# Designing a minibinder for a DUF4352 domain-containing protein

Target, a DUF4352 domain-containing protein: MLMVGTVGPFTAVDGSDESVSTKMRVSVRSAKYMSAAELGASHEPKRGQYVVLTLTIKNVGNETGRFSPYGAMRCQDGAGARDCTTRESVGGRDVDRQYAPGQSVTGSVVLDVVRRGGTVTYFDAPGRPSFTVLLPS

Starting binder: MEEEEEILKEKLRKLLKSMSKIELERMRAFAEENDLDDFADYVIHKLLKNGFISEKKDKKYLKELEKFVKEHYEEIEEYIKKAIKSK

Here is the predicted structure of the unmutated complex.
Amino acid sequence: MLMVGTVGPFTAVDGSDESVSTKMRVSVRSAKYMSAAELGASHEPKRGQYVVLTLTIKNVGNETGRFSPYGAMRCQDGAGARDCTTRESVGGRDVDRQYAPGQSVTGSVVLDVVRRGGTVTYFDAPGRPSFTVLLPS
Amino acid sequence: MEEEEEILKEKLRKLLKSMSKIELERMRAFAEENDLDDFADYVIHKLLKNGFISEKKDKKYLKELEKFVKEHYEEIEEYIKKAIKSK
Repeated sequence: MLMVGTVGPFTAVDGSDESVSTKMRVSVRSAKYMSAAELGASHEPKRGQYVVLTLTIKNVGNETGRFSPYGAMRCQDGAGARDCTTRESVGGRDVDRQYAPGQSVTGSVVLDVVRRGGTVTYFDAPGRPSFTVLLPS
Repeated sequence: MEEEEEILKEKLRKLLKSMSKIELERMRAFAEENDLDDFADYVIHKLLKNGFISEKKDKKYLKELEKFVKEHYEEIEEYIKKAIKSK
């Protein structure tokens, strides 16, 4: 369980070869609740409110690894877990990519959550939880 | 109408061919766990991210593409399964 301001490890597989994996590091830089207007989004959040989760993703191993958050992050709010990723973006670097050894990218994912608090879990593959972030209240 | 639909099908086939087995398995799992609206949005996201469509050039067709994906869900699911087998 990671909180804002903390760093944790996870394992990523190569985007093309599931037998290749590498050690990764995720740093949770910030998690900020924003309205559609504050984001400049074309749409209101479907579930409740937007969260801009800013991460630094780094490959600290010796192989290529993929971080693919869209469609692979599930929020838990007590009523159940569900996909909370969106197509919204806030500019900057795109963390959804392949990482060569040593590569580090800081960028944001925009989530749509029912209420403040709770957790979001990244799944490296279907049914395989990787890391979990505790969202602020 | 039919010409536009065939163009969309070809773009989808190219997308699926370009995706790894892991990516296709994620797409299949997403389709099974989420509703059709979310799946259509997933497909549109992948088409945009991989450059098969552009918001600037294809903005007027995004709603039609969403409708197409939802209407052809079963066929698209079969394309995904077939693409997985080919990897």

Nothing here is measured; every structure and outcome is a computed prediction.

## Step 1: R26K/H45Y

Would you estimate that R26K/H45Y in the binder strengthens, weakens or preserves binding?

It strengthens predicted binding, and this design becomes the reference, the best so far, on which the next step builds. In helix 2, K26 keeps arginine's hydrogen bond to the backbone of target D124. In helix 3, Y45 lies against target Y70 and R87 as histidine does, but adds a hydrogen bond to target D96. The backbone of binder Y42 also gains one to target Y70. Tyrosine's longer reach may help, though neither mutation is tested alone.

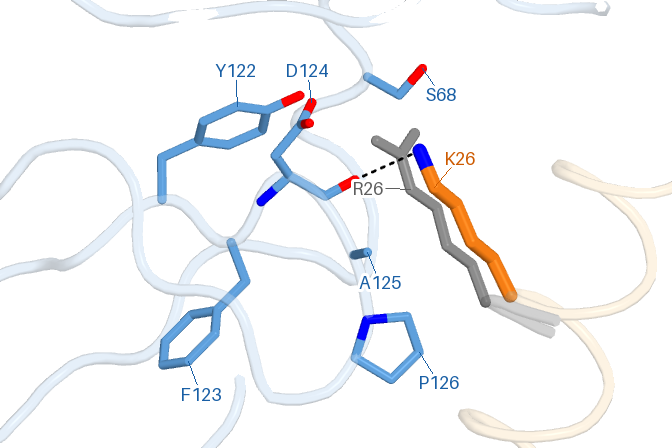
R26K beside target S68 and Y122 to P126, with the old side chain gray, the new one orange and target residues blue. In every panel, a dashed line is a polar contact in that particular model; a bond that most other predictions lack is treated as absent in the text.

## Step 2: E25K

How does predicted affinity change with E25K?

Predicted affinity rises, and the mutation is kept. E25, in helix 2, has no lasting target contact, whereas K25 forms a salt bridge with target E18. Reversing the charge probably turns an acidic neighbour into a partner.

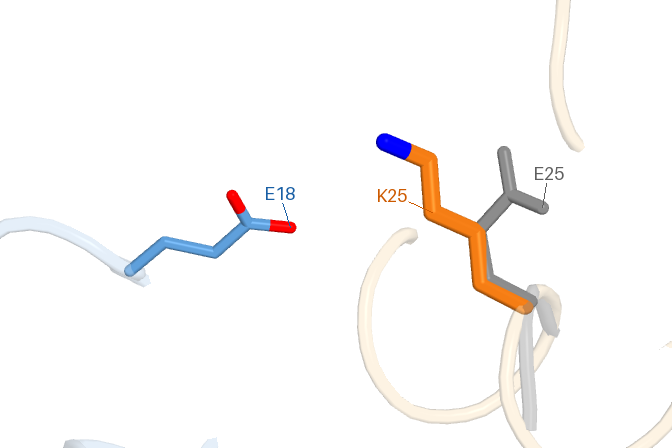
E25K beside target E18.

## Step 3: K49L

Is complex formation favoured or disfavoured by K49L?

Neither, by this prediction, so the reference keeps K49. This helix 3 lysine forms a salt bridge with target D94 and a hydrogen bond to the D96 backbone, but lies near the target's positive R66. Leucine loses both bonds and that repulsion, resting against target R93 and D96, while binder Y45, L48 and E55 also pick up R93. Gains and losses may cancel.

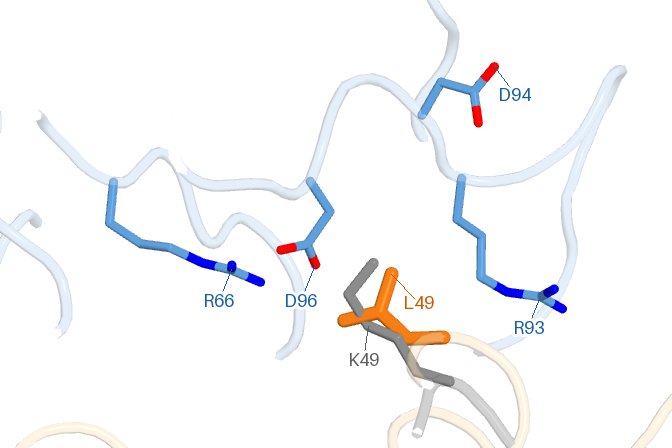
K49L with target R66, R93, D94 and D96.

## Step 4: S20D

Any binding benefit from S20D?

Yes, a predicted benefit, and D20 joins the reference. This loop residue trades a hydrogen bond to the backbone of target G15 for a salt bridge with target R66, while still touching G15. Binder K21 and I22 now bond to G15 backbone to backbone, although K26 loses its bond to target D124. The new charge pair and backbone pairing plausibly outweigh the losses.

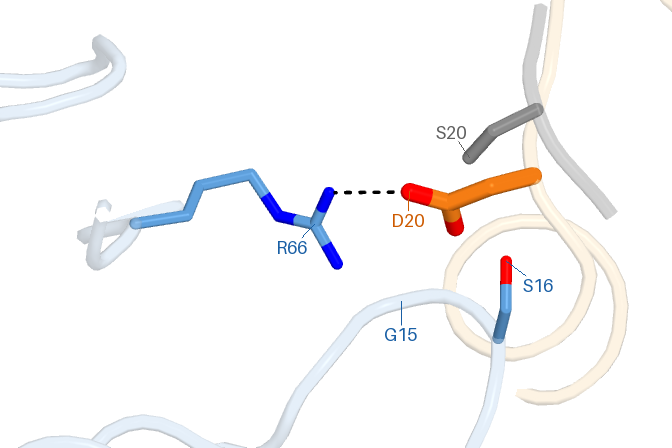
S20D near target G15, S16 and R66.

## Step 5: E55P

Does E55P strengthen, weaken or preserve binding, at your best guess?

It preserves predicted binding, and the reference stands. E55, in helix 4, only grazes target R87, and proline makes no lasting contact, so there seems little to lose.

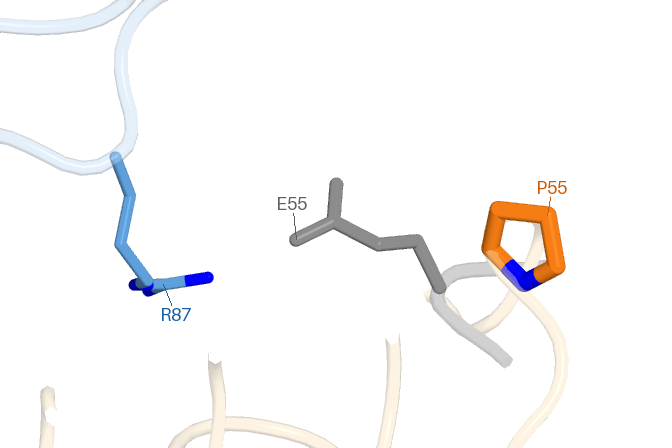
E55P near target R87.

## Step 6: Y45F/K49Y

What happens to predicted affinity with Y45F/K49Y?

Predicted affinity falls sharply, and both helix 3 mutations are dropped. F45 still meets target Y70 and R87 but lacks the hydroxyl that bonds to target D96. Y49 keeps the bond to the D96 backbone and touches target D94 without a salt bridge. Since K49L is tolerated in an earlier reference, losing that bridge seems an incomplete explanation. The missing hydroxyl or the bulkier Y49 may matter, but this step cannot separate them.

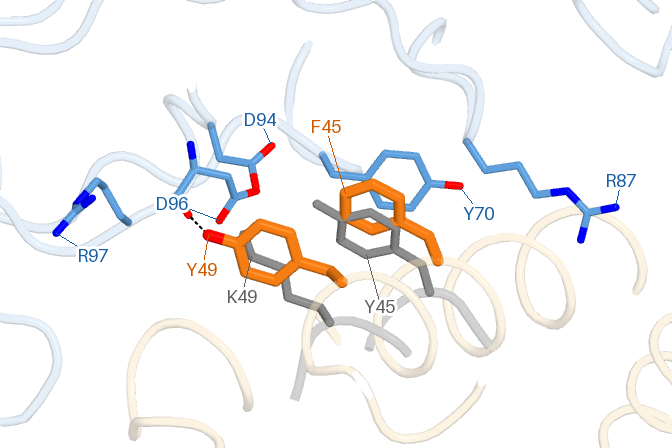
Y45F/K49Y among target Y70, R87, D94, D96 and R97.

## Step 7: I7V

Does I7V favour or disfavour the complex?

Neither; predicted formation is about the same, and I7 stays. Neither side chain at this helix 1 position makes steady contact with the target. Binder D41 loses its salt bridge to target K46, at no evident cost.

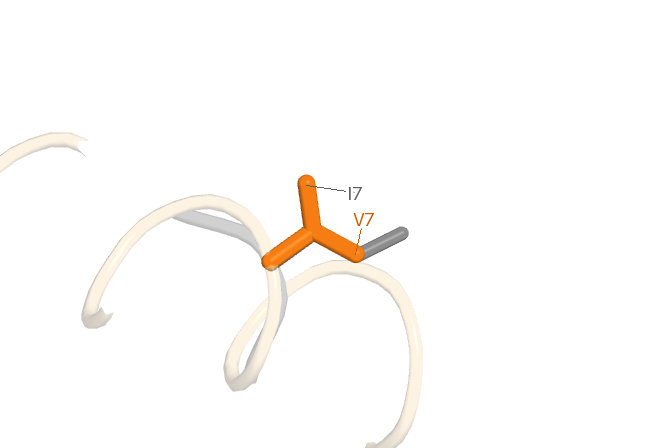
I7V, with no target residue close enough to draw.

## Step 8: I22L

Does binding gain anything from I22L?

No benefit and no harm are predicted, so I22 remains. In helix 2, leucine retains the backbone hydrogen bond with target G15 and contact with target A125, but loses touch with target V13 and E18. The backbone pairing may matter more than the side chain's exact branching.

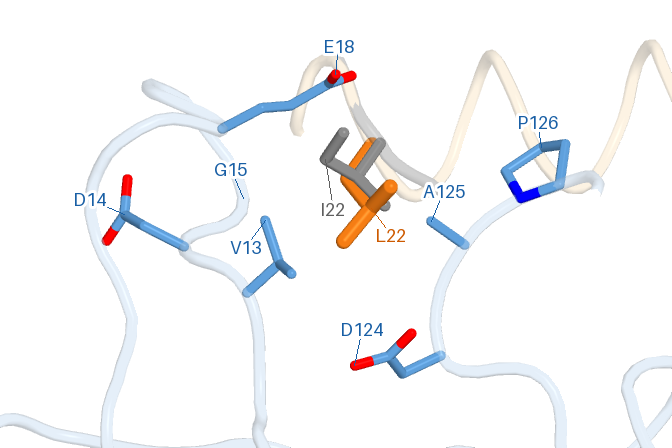
I22L with target residues including V13, G15, E18 and A125.

## Step 9: E77K

Would you expect E77K to strengthen, weaken or preserve binding?

It preserves binding, by this prediction, and is not carried forward. Neither residue at this helix 4 position engages the target, which probably explains why reversing the charge matters so little.

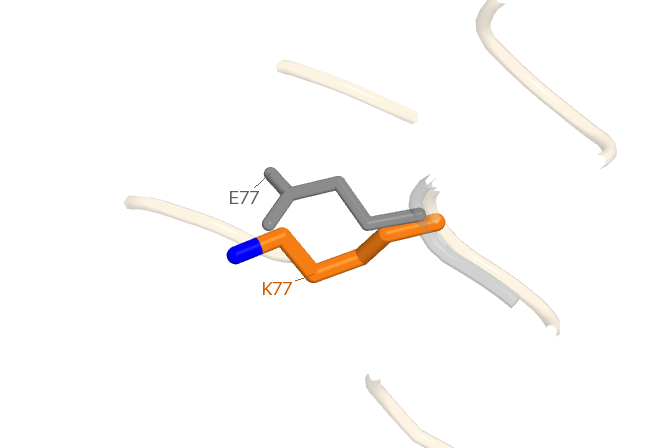
E77K, with no target residue near enough to show.

## Step 10: D41E

How does predicted affinity respond to D41E?

Predicted affinity holds steady, and the reference keeps D41. This helix 3 aspartate forms salt bridges with target K46 and R87. The longer glutamate pairs only with R87 but also lies against it, perhaps compensating.

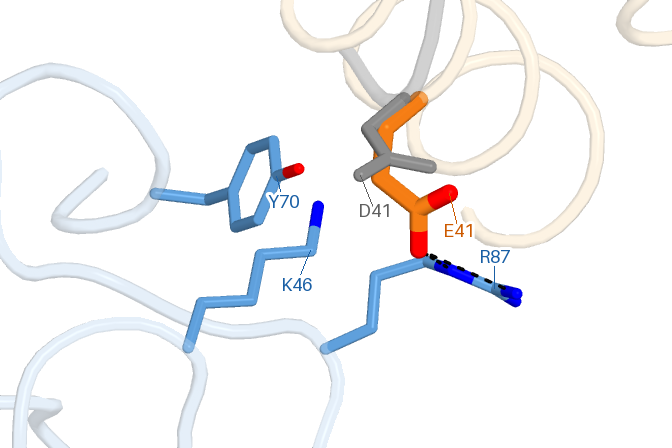
D41E beside target K46, Y70 and R87.

## Step 11: Y42F

Is the complex more or less favoured with Y42F?

Neither, as modelled, so Y42 stays. Either ring at this helix 3 position sits against target Y70 and G71, suggesting that the hydroxyl is dispensable.

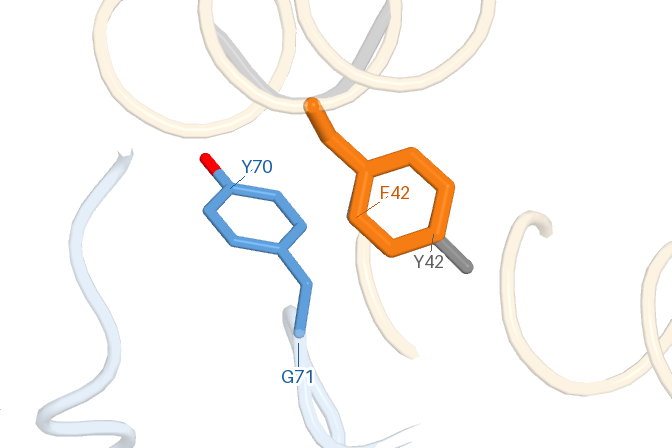
Y42F beside target Y70 and G71.

## Step 12: Y42T

Is there a binding benefit from Y42T?

None. It is a large predicted liability and is discarded. Threonine still touches target Y70 but no longer reaches G71. Glycine has no side chain, so a broad ring can lie close to its backbone. With phenylalanine tolerated, that coverage appears to be what this position supplies.

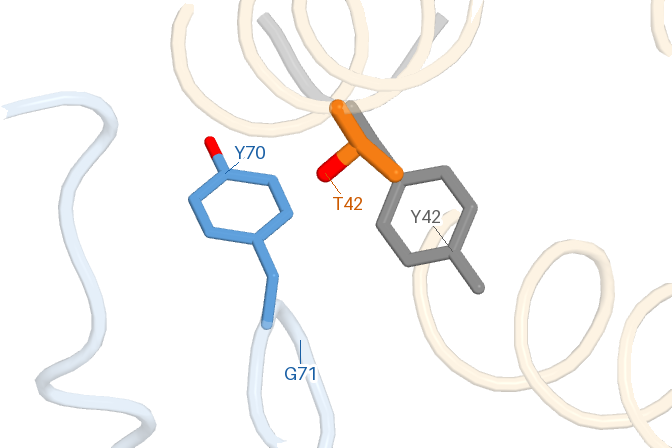
Y42T beside target Y70 and G71.

## Step 13: N34Y

What is your estimate for N34Y: stronger, weaker or unchanged binding?

Stronger, by this prediction, and the design becomes the reference. In the loop after helix 2, N34 only brushes target D83. Tyrosine settles against target R82 and D83 and hydrogen-bonds to target R74 and the D83 backbone. Binder D38 also gains a salt bridge with R82, and binder I44 meets target R87. A large ring with a polar tip seems well suited to this charged patch.

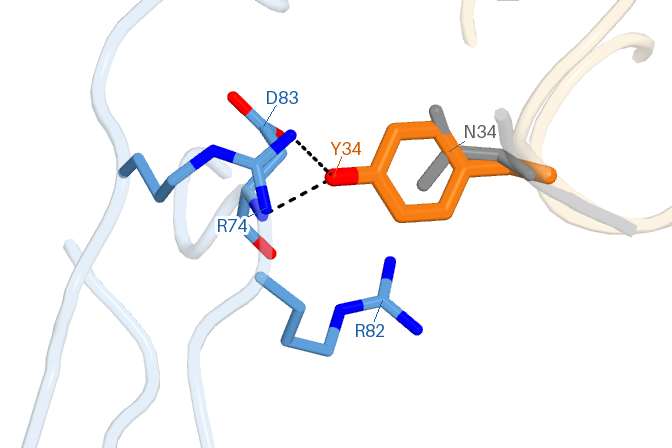
N34Y with target R74, R82 and D83.

## Step 14: E23Y

What change in predicted affinity follows from E23Y?

Predicted affinity falls steeply, so E23 is retained. This helix 2 glutamate lies along target R66, forms a salt bridge with it and hydrogen-bonds to target S68. The tyrosine variant cannot be placed reliably on the target, so there are no new contacts to interpret. Lost charge pairing and added bulk are both possible causes.

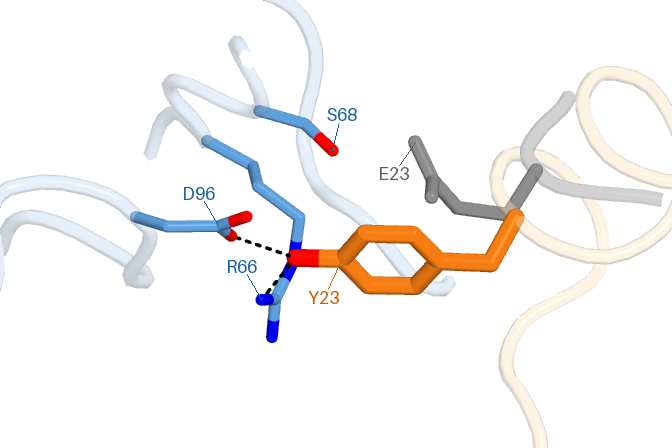
E23Y near target R66, S68 and D96.

## Step 15: E33L/Y42F

Does E33L/Y42F favour or disfavour complex formation?

Formation is predicted to be disfavoured, and the reference stands. In helix 2, L33 gives up glutamate's salt bridge with target R74 and finds no replacement, while F42 maintains contact with target Y70 and G71. Because Y42F alone is neutral in step 11, E33L is the likelier cause, although that comparison predates N34Y.

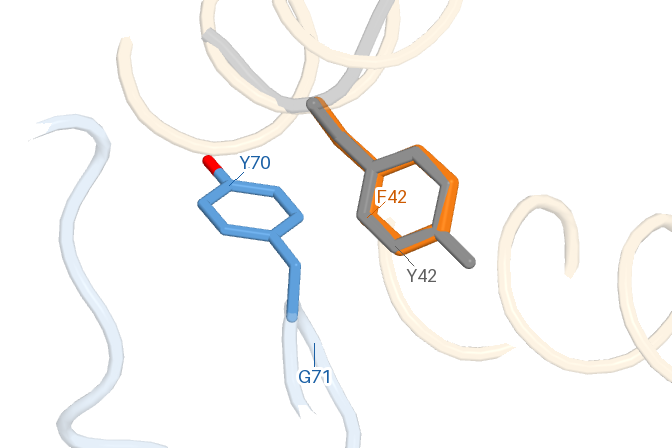
The Y42F mutation of this pair, beside target Y70 and G71.

## Step 16: F30T

Any gain in binding from F30T?

None; it carries a heavy predicted penalty and is not kept. F30, in helix 2, rests against target G71 and D83, whereas threonine scarcely reaches G71. Binder Y34 also loses its hydrogen bond to target R74, and binder K26 and A29 lose contact with target A125 and P126, respectively. The ring may both cover the surface and help seat its neighbours.

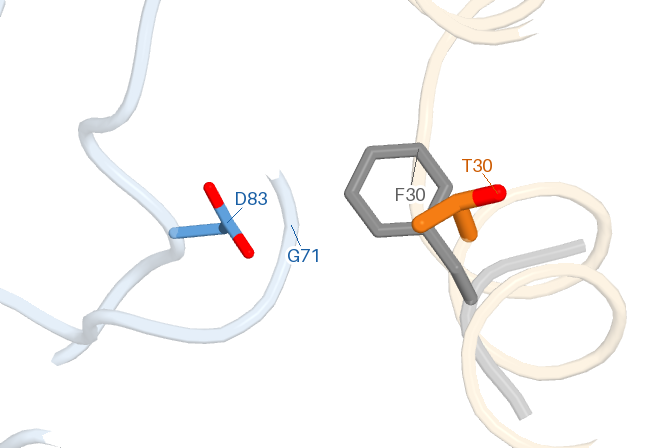
F30T beside target G71 and D83.

## The resulting design

The best design is the reference from step 13. It carries S20D/E25K/R26K/N34Y/H45Y and is predicted to bind far better than the start, with a confidently modelled interface.

Final binder: MEEEEEILKEKLRKLLKSMDKIELKKMRAFAEEYDLDDFADYVIYKLLKNGFISEKKDKKYLKELEKFVKEHYEEIEEYIKKAIKSK

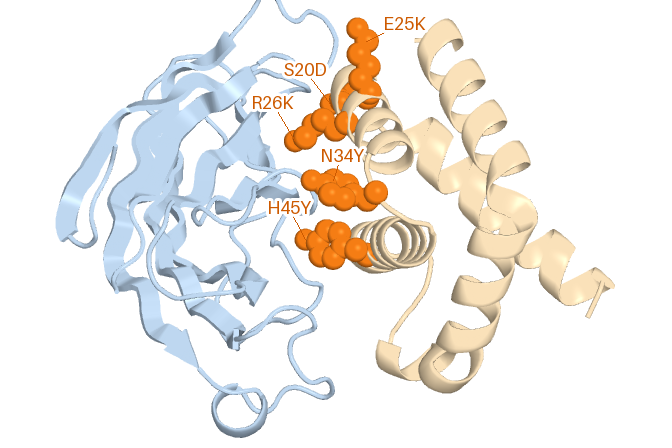
The whole final complex, with the target pale blue, the binder pale orange and side chains that differ from the start as orange spheres.

## What this target wants from a binder

The predictions favour aromatic rings at binder positions 30 and 42, covering the target surface around Y70, G71 and D83. Either tyrosine or phenylalanine serves at 42. They also favour tyrosine at 34, reaching target R74, R82 and D83. Tyrosine at 45, bonding to target D96, looks useful too, though it is only ever changed alongside another residue.

Around these rings, the predictions favour complementary charges: acidic binder residues at 20 and 23 for target R66, glutamate at 33 for target R74, and lysine at 25 for target E18. Binder D38, D41 and K49 add further salt bridges, though 38 is untested, 41 accepts glutamate and 49 tolerates leucine. The binder backbone at 21 and 22 pairs with target G15.

The predictions argue against shrinking binder 30 or 42 to threonine, placing tyrosine at 23, combining Y45F with K49Y, and probably removing the acid at 33. The mutations tried at 7, 55 and 77, which have little or no target contact, leave predicted binding about where it is.